Editing a minibinder against a Vibrio cholerae nuclear transport factor 2 family protein

The starting design is a 67-residue minibinder that lays two helices against its target, a nuclear transport factor 2 family protein from Vibrio cholerae. All structures and binding effects here are computed and would need experiments to confirm them.

Target sequence: MYDNLLYQKTKKYVEYFDRKDLDAIKSLLSESFKLIDPSVELVGKDKVLSYINEIFESVDKFGFKAVNVFVFHRVSVIEFKLTLGDTEIVGADIIDWDHQNKMKEMRAYLYQTAVYE

Starting design: SRLARLRRQIRELERIFQNFLRRADRKAEEMGGDTGEGREERDWLSSLATSFFLAMLRYVLANYLAQ

Predicted complex (target, then binder):
């Protein structure tokens, strides 16, 4: 039950982020949401939303697509492709969900892709 | 060419960075400009813009050098 619900919410997060829907993203976050990525470590829903909004509003050509989504217990993993103009960025988001089914923490990692095959 | 693509990517990241900084300046003005809250907001958002730009630049350069 929770795996299916959190899987659907994870897919919704991908959709919301892709279309820059800040209010929809806000509905998924806990008040103490923590974001850790290569750029920042931010604690608090409002600070994270401010950061995300500035990226949304500063980028003309933006996209966010999931290559894979996995959910195990209360953890989601998104293998993603992020588009910032002519730059494609590949990585993974790890999401911890709280018991109110809100995102408690996200850890983002980026990968090199060109040499490894 | 690979170098031409890299130059386009860097130029675009610079454009994003400048947009972020312009928005930080506008938001600071809305919150009092060079006084208290406005200055704190500008410093915070400028720091975020810089961290974002450096992280993305590092990513792009690492991929270029790995090829």
């Amino acid at each position: 039950m929770y795996d299916n619900l959190l899987y659907q919410k994870t897919k919704k997060y991908v959709e919301y982020f892709d279309r820059k829907d800040l209010d929809a993203i806000k509905s998924l976050l806990s008040e103490s949401f923590k974001l850790i990525d290569p750029s920042v470590e931010l604690v608090g829903k409002d600070k994270v939303l401010s950061y995300i909004n500035e990226i949304f509003e500063s980028v003309d050509k933006f996209g966010f697509k999931a290559v894979n989504v996995f959910v195990f217990h209360r953890v989601s993993v998104i293998e993603f492709k992020l588009t910032l103009g002519d730059t494609e960025i590949v990585g993974a988001d790890i999401i911890d969900w709280d018991h109110q089914n809100k995102m408690k923490e996200m850890r983002a990692y980026l990968y090199q892709t060109a040499v490894y095959e | 060419s690979r170098l031409a693509r890299l130059r386009r990517q860097i130029r675009e990241l610079e454009r994003i960075f400048q947009n972020f900084l312009r928005r930080a300046d506008r938001k600071a003005e809305e919150m009092g400009g060079d006084t208290g809250e406005g200055r704190e907001e500008r410093d915070w958002l400028s720091s975020l813009a810089t961290s974002f730009f450096l992280a993305m630049l590092r990513y792009v350069l690492a991929n270029y050098l790995a090829q």

The binder's first helix runs past a target loop at Gly85 and Asp86 and a target helix bearing Glu54, Glu57 and Ser58. Its second helix stretches from target Lys47, across Ile55, Leu84 and Ile89, to target Gln112. Each variant is made from the reference, meaning the best design so far, and compared with it. Residues belong to the binder unless marked as the target's.

Problem. In the first helix, Glu12 touches target Gly85 and hydrogen-bonds to the backbone of target Asp86, near that residue's negative charge. Thr50, in the second, has no stable contact. Does E12S+T50N weaken binding?

Solution. No, it strengthens predicted binding, and this variant becomes the reference. Ser12 keeps the hydrogen bond and rests against target Asp86, while Asn50 makes no lasting contact. Elsewhere, Arg15 gains a salt bridge to target Asp60, and Ile16 reaches target Leu84. The first helix may be seated better, though neither edit can be credited alone.

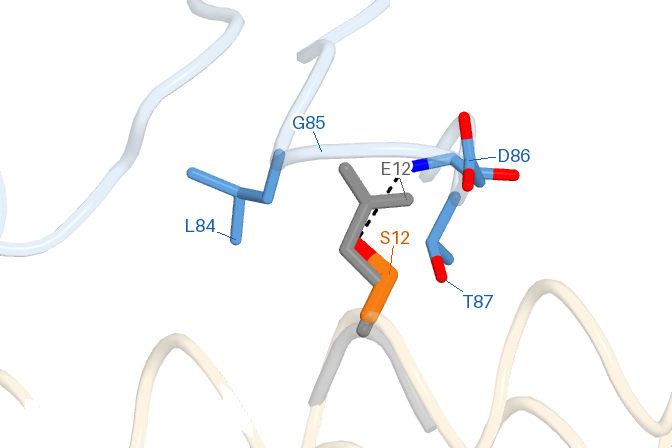
E12S beside target Gly85 and Asp86, with the old side chain gray, the new one orange and target residues blue. These views use one predicted model apiece and draw its polar contacts as dashes; the description keeps to bonds found in a majority of the models.

Problem. On the second helix, Ser51 grazes target Ser39 and Val60 rests on target Thr87. Is S51L+V60A tolerated without loss of affinity?

Solution. No, predicted affinity falls sharply, and no reliable bound arrangement emerges. Alanine may be too short to reach the target strand, or leucine may fit poorly beside the loop.

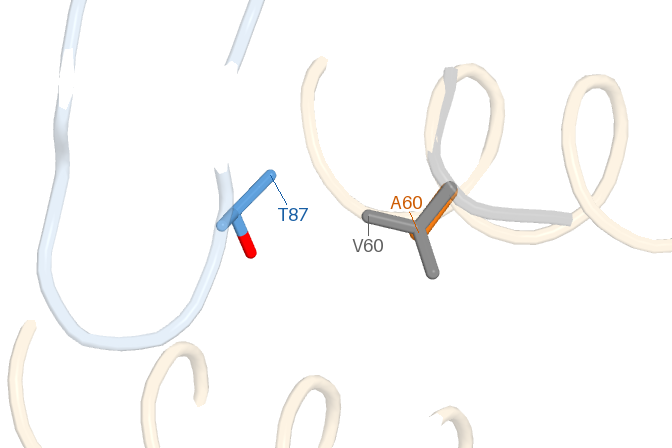
V60A near target Thr87, overlaid on the reference pose.

Problem. Gly32 lies in a loop without steady contacts. On the second helix, Trp44 leans on target Lys47 and Ser50, while Tyr59 packs against target Ile89 and Leu110 and hydrogen-bonds to the target backbone at Val90 and Tyr111. Is binding better after G32D+W44F+Y59N, or not?

Solution. It is not. Predicted binding is far worse, and the binder cannot be placed with confidence. Shrinking two aromatic residues probably costs packing, and replacing glycine could also strain the loop.

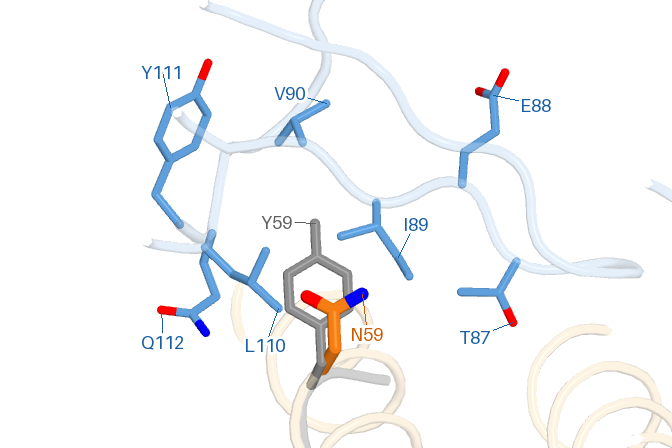
Y59N on the reference pose, among target Ile89, Val90, Leu110 and Tyr111.

Problem. Ala55 sits against target Pro38 and Ser39, between the patches held by Trp44 and Tyr59. In which direction does W44F+A55S+Y59N push binding?

Solution. Steeply downward in the prediction, with no dependable pose. The two edits shared with the previous variant are the natural suspects, although neither is isolated.

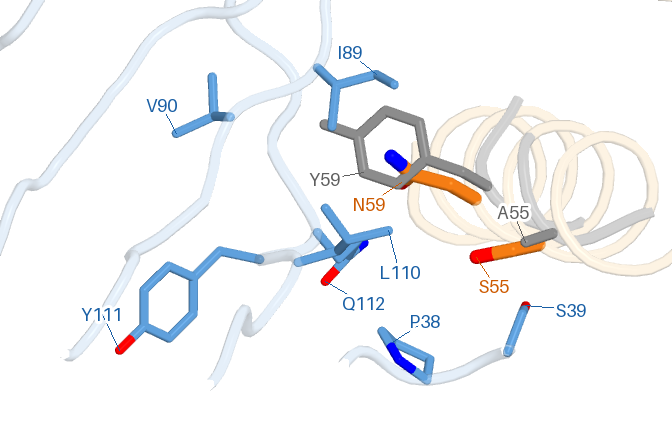
Y59N and A55S with target Pro38, Ser39, Ile89 and Leu110.

Problem. Leu48, on the second helix, contacts target Leu42 and Tyr51, and Tyr59 holds its packing and backbone hydrogen bonds. Does L48A+Y59F weaken binding?

Solution. Yes, computed binding is much weaker, and the placement is uncertain. Phenylalanine keeps the ring but lacks the hydrogen-bonding hydroxyl, while alanine gives up most of leucine's nonpolar surface. Either loss could be responsible.

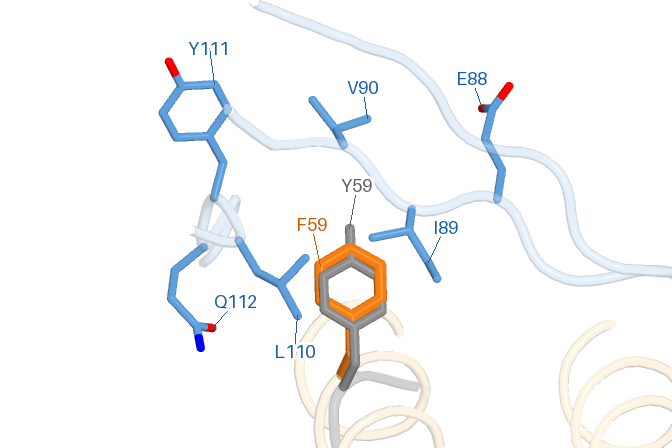
Y59F beside target Ile89, Val90, Leu110 and Tyr111.

Problem. On the first helix, Arg8 brushes target Asp86, and Arg23 forms a salt bridge with target Glu54 while touching target Glu57. Asn63, on the second, meets target Gln112. Is R8Y+R23Q+N63H tolerated without loss of affinity?

Solution. No, a large loss is predicted, with no convincing complex. Removing two positive charges beside acidic target residues is a plausible cause.

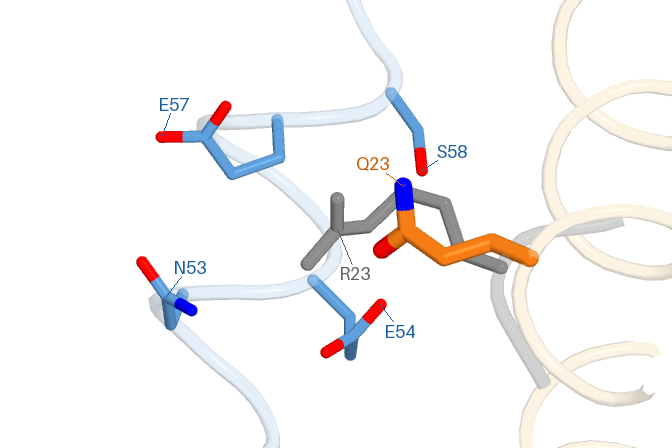
R23Q near target Glu54 and Glu57, overlaid on the reference pose.

Problem. In the first helix, Phe20 lies against target Glu54, and its backbone hydrogen-bonds to target Ser58. Phe17 and Glu30 have no regular target partners. Is binding better after F17R+F20M+E30A, or not?

Solution. Better, by prediction, and all three edits pass into the reference. Met20 only skims target Glu54 and Ser58, and Arg17 and Ala30 make no steady contact. Leu45 now meets target Glu54, while the Arg15 salt bridge disappears. These contacts do not readily explain the gain. A more positive helix may suit this acidic surface.

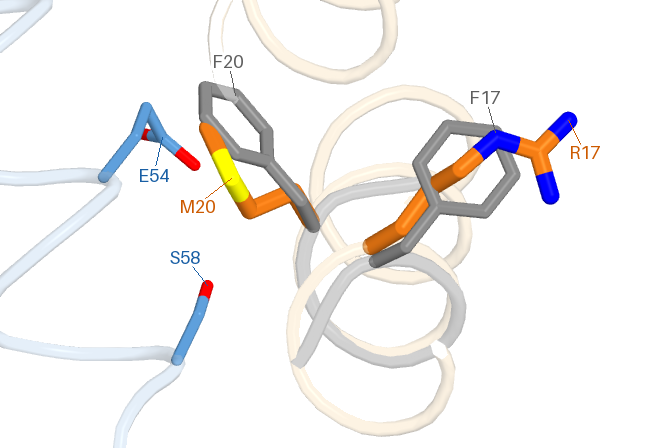
F20M and F17R with target Glu54 and Ser58.

Problem. Ser12 touches target Asp86 and hydrogen-bonds to its backbone, whereas Leu54, in the second helix, has no stable contact. In which direction does S12T+L54R push binding?

Solution. Nowhere much. Predicted binding stays put, and so does the reference. Thr12 hydrogen-bonds to target Asp86, and Arg54 finds no partner. Keeping a small hydroxyl side chain seems acceptable, even though Ile16 leaves target Leu84 and Val60 leaves target Thr87.

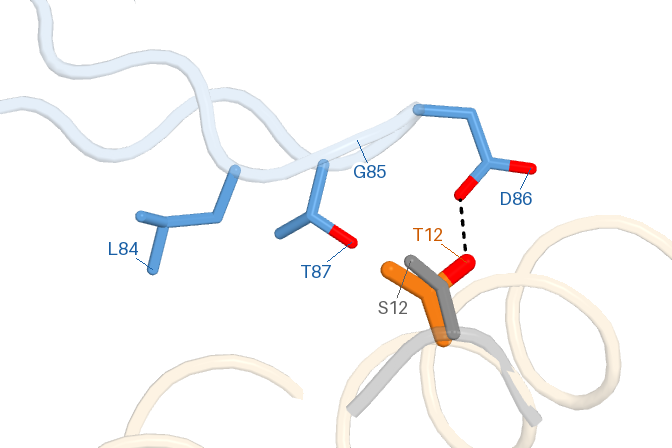
S12T beside the target segment from Leu84 to Thr87.

Problem. On the first helix, Ile16 contacts target Val59 and Leu84, and Lys27 forms a salt bridge with target Glu54. On the second, Phe52 nestles among target Tyr51, Ile55 and Leu84. Does I16T+K27W+F52L weaken binding?

Solution. Yes, severely in the prediction, which offers no trustworthy pose. The variant probably thins the hydrophobic contact around target Leu84 from both helices while also giving up a charge pair.

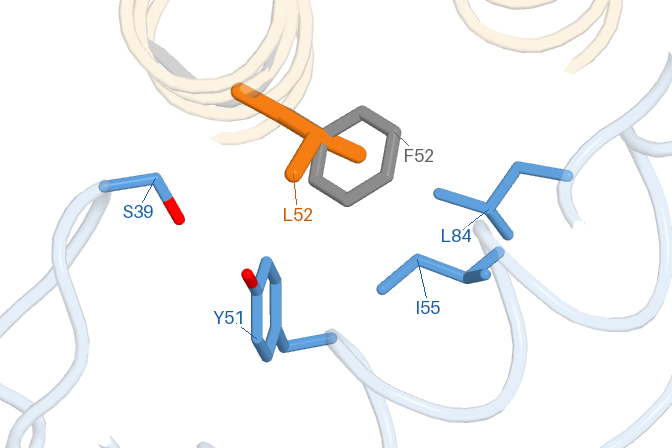
F52L on the reference pose, with target Tyr51, Ile55 and Leu84.

Problem. Ser12 bonds to the backbone of target Asp86, and Ser51 rests on target Ser39. Is S12E+S51N tolerated without loss of affinity?

Solution. Yes, expected affinity is about unchanged, and the reference is kept. Glu12 touches target Gly85 without the hydrogen bond, and Asn51 still meets target Ser39. Since glutamate returns at little apparent cost, relief of charge repulsion is a doubtful explanation for the gain from E12S+T50N.

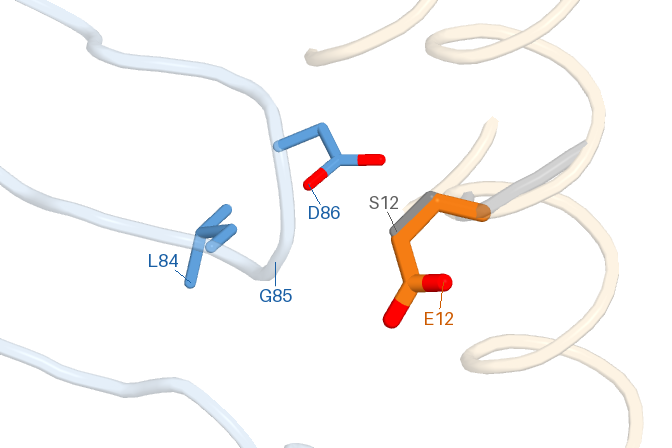
S12E beside target Leu84, Gly85 and Asp86.

Problem. Ala55 adjoins target Pro38 and Ser39, and Tyr59 spans the target strands carrying Ile89 and Leu110. Is binding better after A55R+Y59N, or not?

Solution. No, it is predicted to be worse. Arg55 forms a salt bridge with target Asp37 and touches target Pro38 and Leu110. Asn59 retains target Ile89 and the backbone bond to target Tyr111, but loses target Leu110 and Val90. Arginine may partly fill in for the missing ring, which could explain why this variant suffers less than the earlier ones containing Y59N.

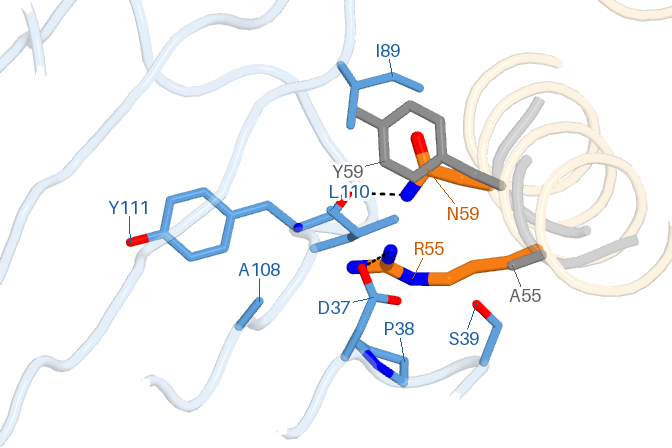
Y59N and A55R with target Asp37, Pro38, Ile89, Leu110 and Tyr111.

Problem. Ser12 meets target Asp86, Ile16 meets target Val59 and Leu84, and Ser51 meets target Ser39. In which direction does S12N+I16M+S51L push binding?

Solution. Downward, as modelled. Asn12 hydrogen-bonds to target Thr87 and the backbone of target Leu84, Met16 adds target Ser58, and Leu51 only grazes target Ser39 and Val40. However, Phe52 and Met56 both lose target Leu84, and Val60 loses target Thr87. Gains along the first helix may come at the expense of the second.

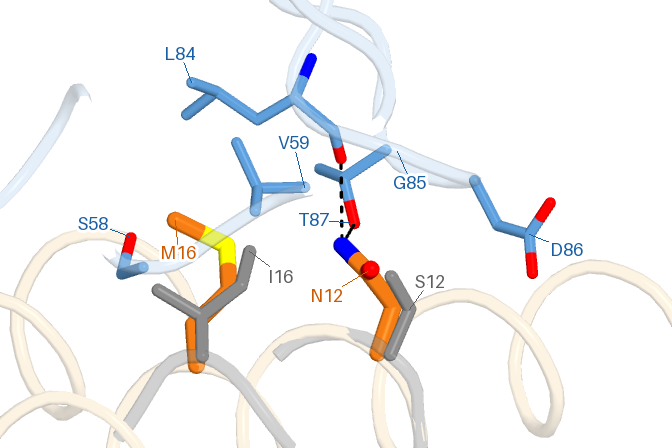
S12N and I16M with target Ser58, Val59, Leu84 and Thr87.

Problem. Ile16 lies on target Val59 and Leu84, Lys27 pairs with target Glu54, and Tyr59 bonds to the target strands. Does I16M+K27L+Y59S weaken binding?

Solution. Yes, a large drop is computed, with no well-defined complex. Serine has a hydroxyl but probably cannot put it where tyrosine does, and leucine cannot form a salt bridge. Met16 may also contribute.

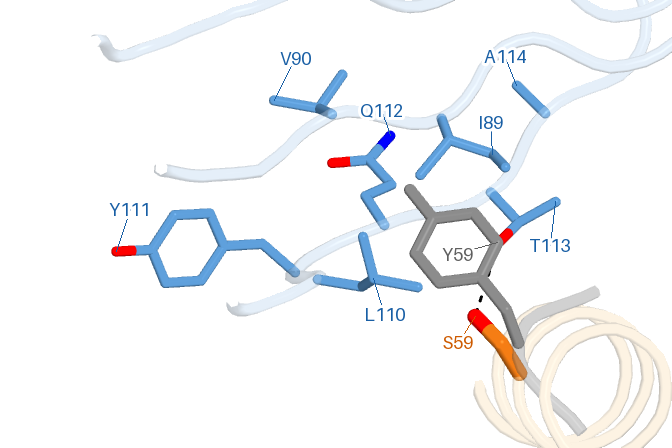
Y59S near target Ile89, Val90, Leu110 and Tyr111.

Problem. On the second helix, Ala55 fits against target Pro38 and Ser39, and Ala62 against target Gln112. Is A55Y+A62L tolerated without loss of affinity?

Solution. No, much of the predicted affinity is lost. Tyr55 keeps both neighbors and adds target Leu110, but Leu62 hardly meets target Gln112. Trp44 trades target Ser50 for Leu42, Phe52 loses target Tyr51, and Ile16 loses target Leu84. Extra bulk at close-fitting positions may shift the whole binder.

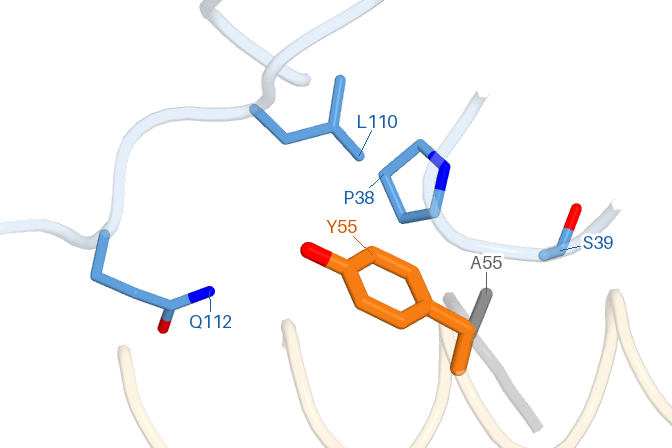
A55Y among target Pro38, Ser39, Leu110 and Gln112.

Problem. Leu48 and Phe52 both touch target Tyr51, and Phe52 also reaches target Ile55 and Leu84. Is binding better after L48N+F52L, or not?

Solution. It is far worse in the prediction, and no clear binding mode remains. A polar amide and a smaller aliphatic side chain probably cover this hydrophobic patch poorly.

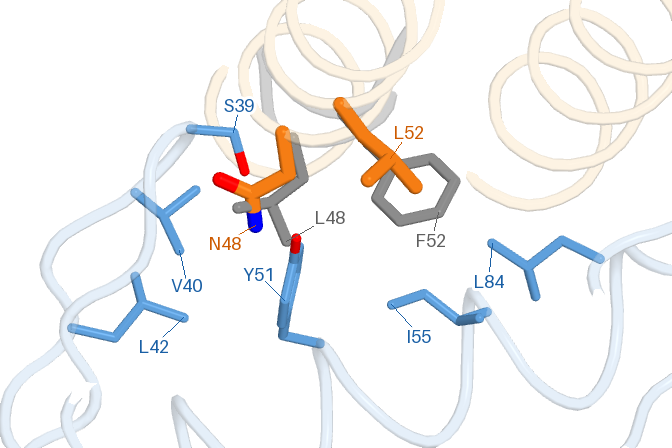
F52L and L48N with target Leu42, Tyr51, Ile55 and Leu84.

Problem. Leu48 rests on target Tyr51, while Ala62 and Asn63 both contact target Gln112. In which direction does L48F+A62S+N63M push binding?

Solution. Predicted binding moves downward. Phe48 reaches target Val40, Leu42 and Tyr51, Ser62 keeps target Gln112, and Met63 moves to target Thr113. Meanwhile Phe52 loses target Tyr51, and Tyr59 loses its bond to the backbone of target Tyr111. The new contacts may displace more useful ones.

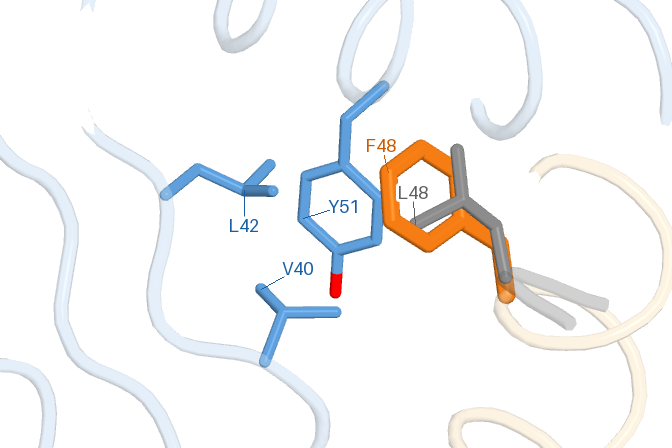
L48F beside target Val40, Leu42 and Tyr51.

Problem. In the first helix, Gln9 lightly touches target Asp86 and Thr87, and Ile16 sits on target Val59 and Leu84. The terminal Gln67 meets target Val115. Does Q9N+I16M+Q67I weaken binding?

Solution. Yes, modelled binding weakens greatly. The Asn9 backbone bonds to target Thr87, and Met16 adds target Ile55 and Ser58, but Ile67 has no steady partner. Met56 loses target Leu84, Val60 loses target Thr87, and Tyr59 loses its bond to target Tyr111. Every variant containing I16M fares poorly, so the longer side chain may unsettle the second helix, though it is never tested alone.

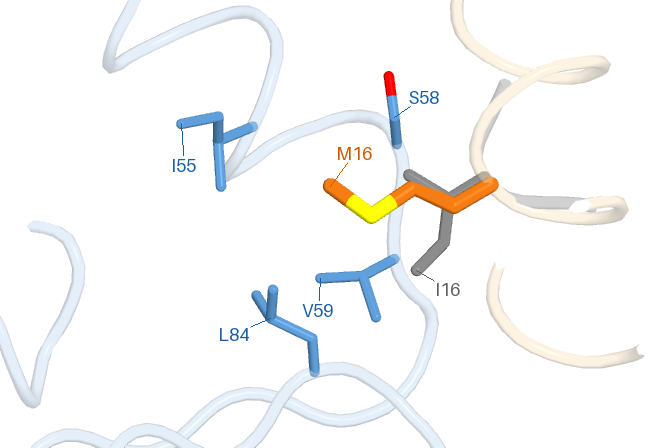
I16M among target Ile55, Ser58, Val59 and Leu84.

Problem. Arg8 skims target Asp86, Met20 skims target Glu54 and Ser58, and Arg23 pairs with target Glu54 beside target Glu57. Is R8Q+M20E+R23E tolerated without loss of affinity?

Solution. No, expected affinity drops steeply, and the binder has no reliable placement. The likely cause is repulsion, since two new glutamates would face an acidic target helix where a salt bridge had been.

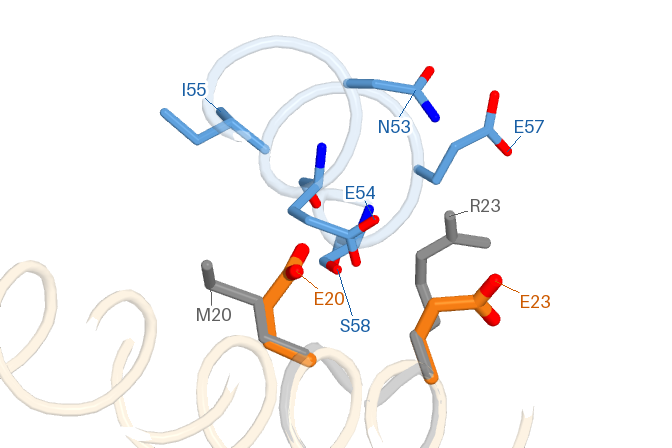
R23E and M20E on the reference pose, near target Glu54, Glu57 and Ser58.

The best design overall carries E12S+T50N+F17R+F20M+E30A. It is predicted to bind far better than the starting design, and its interface is modelled with confidence.

Final design: SRLARLRRQIRSLERIRQNMLRRADRKAEAMGGDTGEGREERDWLSSLANSFFLAMLRYVLANYLAQ

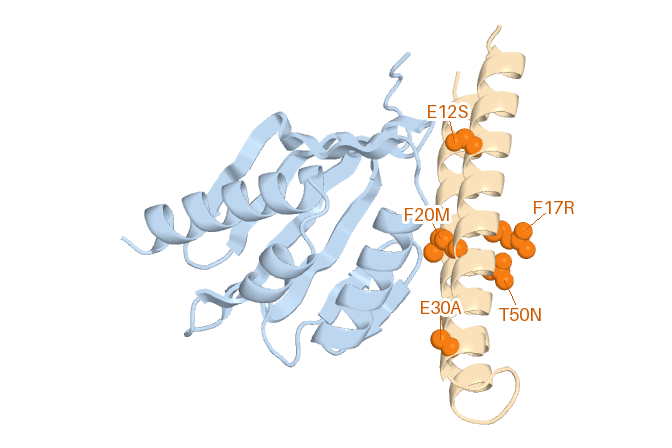
The final complex, with the target pale blue, the binder pale orange and side chains that differ from the start as orange spheres.

The predictions favor a second helix with Leu48, Phe52 and Met56 covering the hydrophobic surface of target Tyr51, Ile55, Leu84 and Ile89, flanked by Trp44 and Val60. They favor tyrosine at position 59, with its ring against target Ile89 and Leu110 and its hydrogen bonds to the strand backbones, and small alanines at 55 and 62. On the first helix, they favor Ile16 against target Val59 and Leu84, and positive Arg23 and Lys27 facing target Glu54. Position 12 appears to accept several polar side chains.

Because the edits come in groups, these preferences are inferences. Taken together, the predictions argue against shrinking the central hydrophobic residues, replacing Tyr59, placing acids opposite the target's acidic helix, and adding bulk that wins local contacts while loosening the rest of the interface.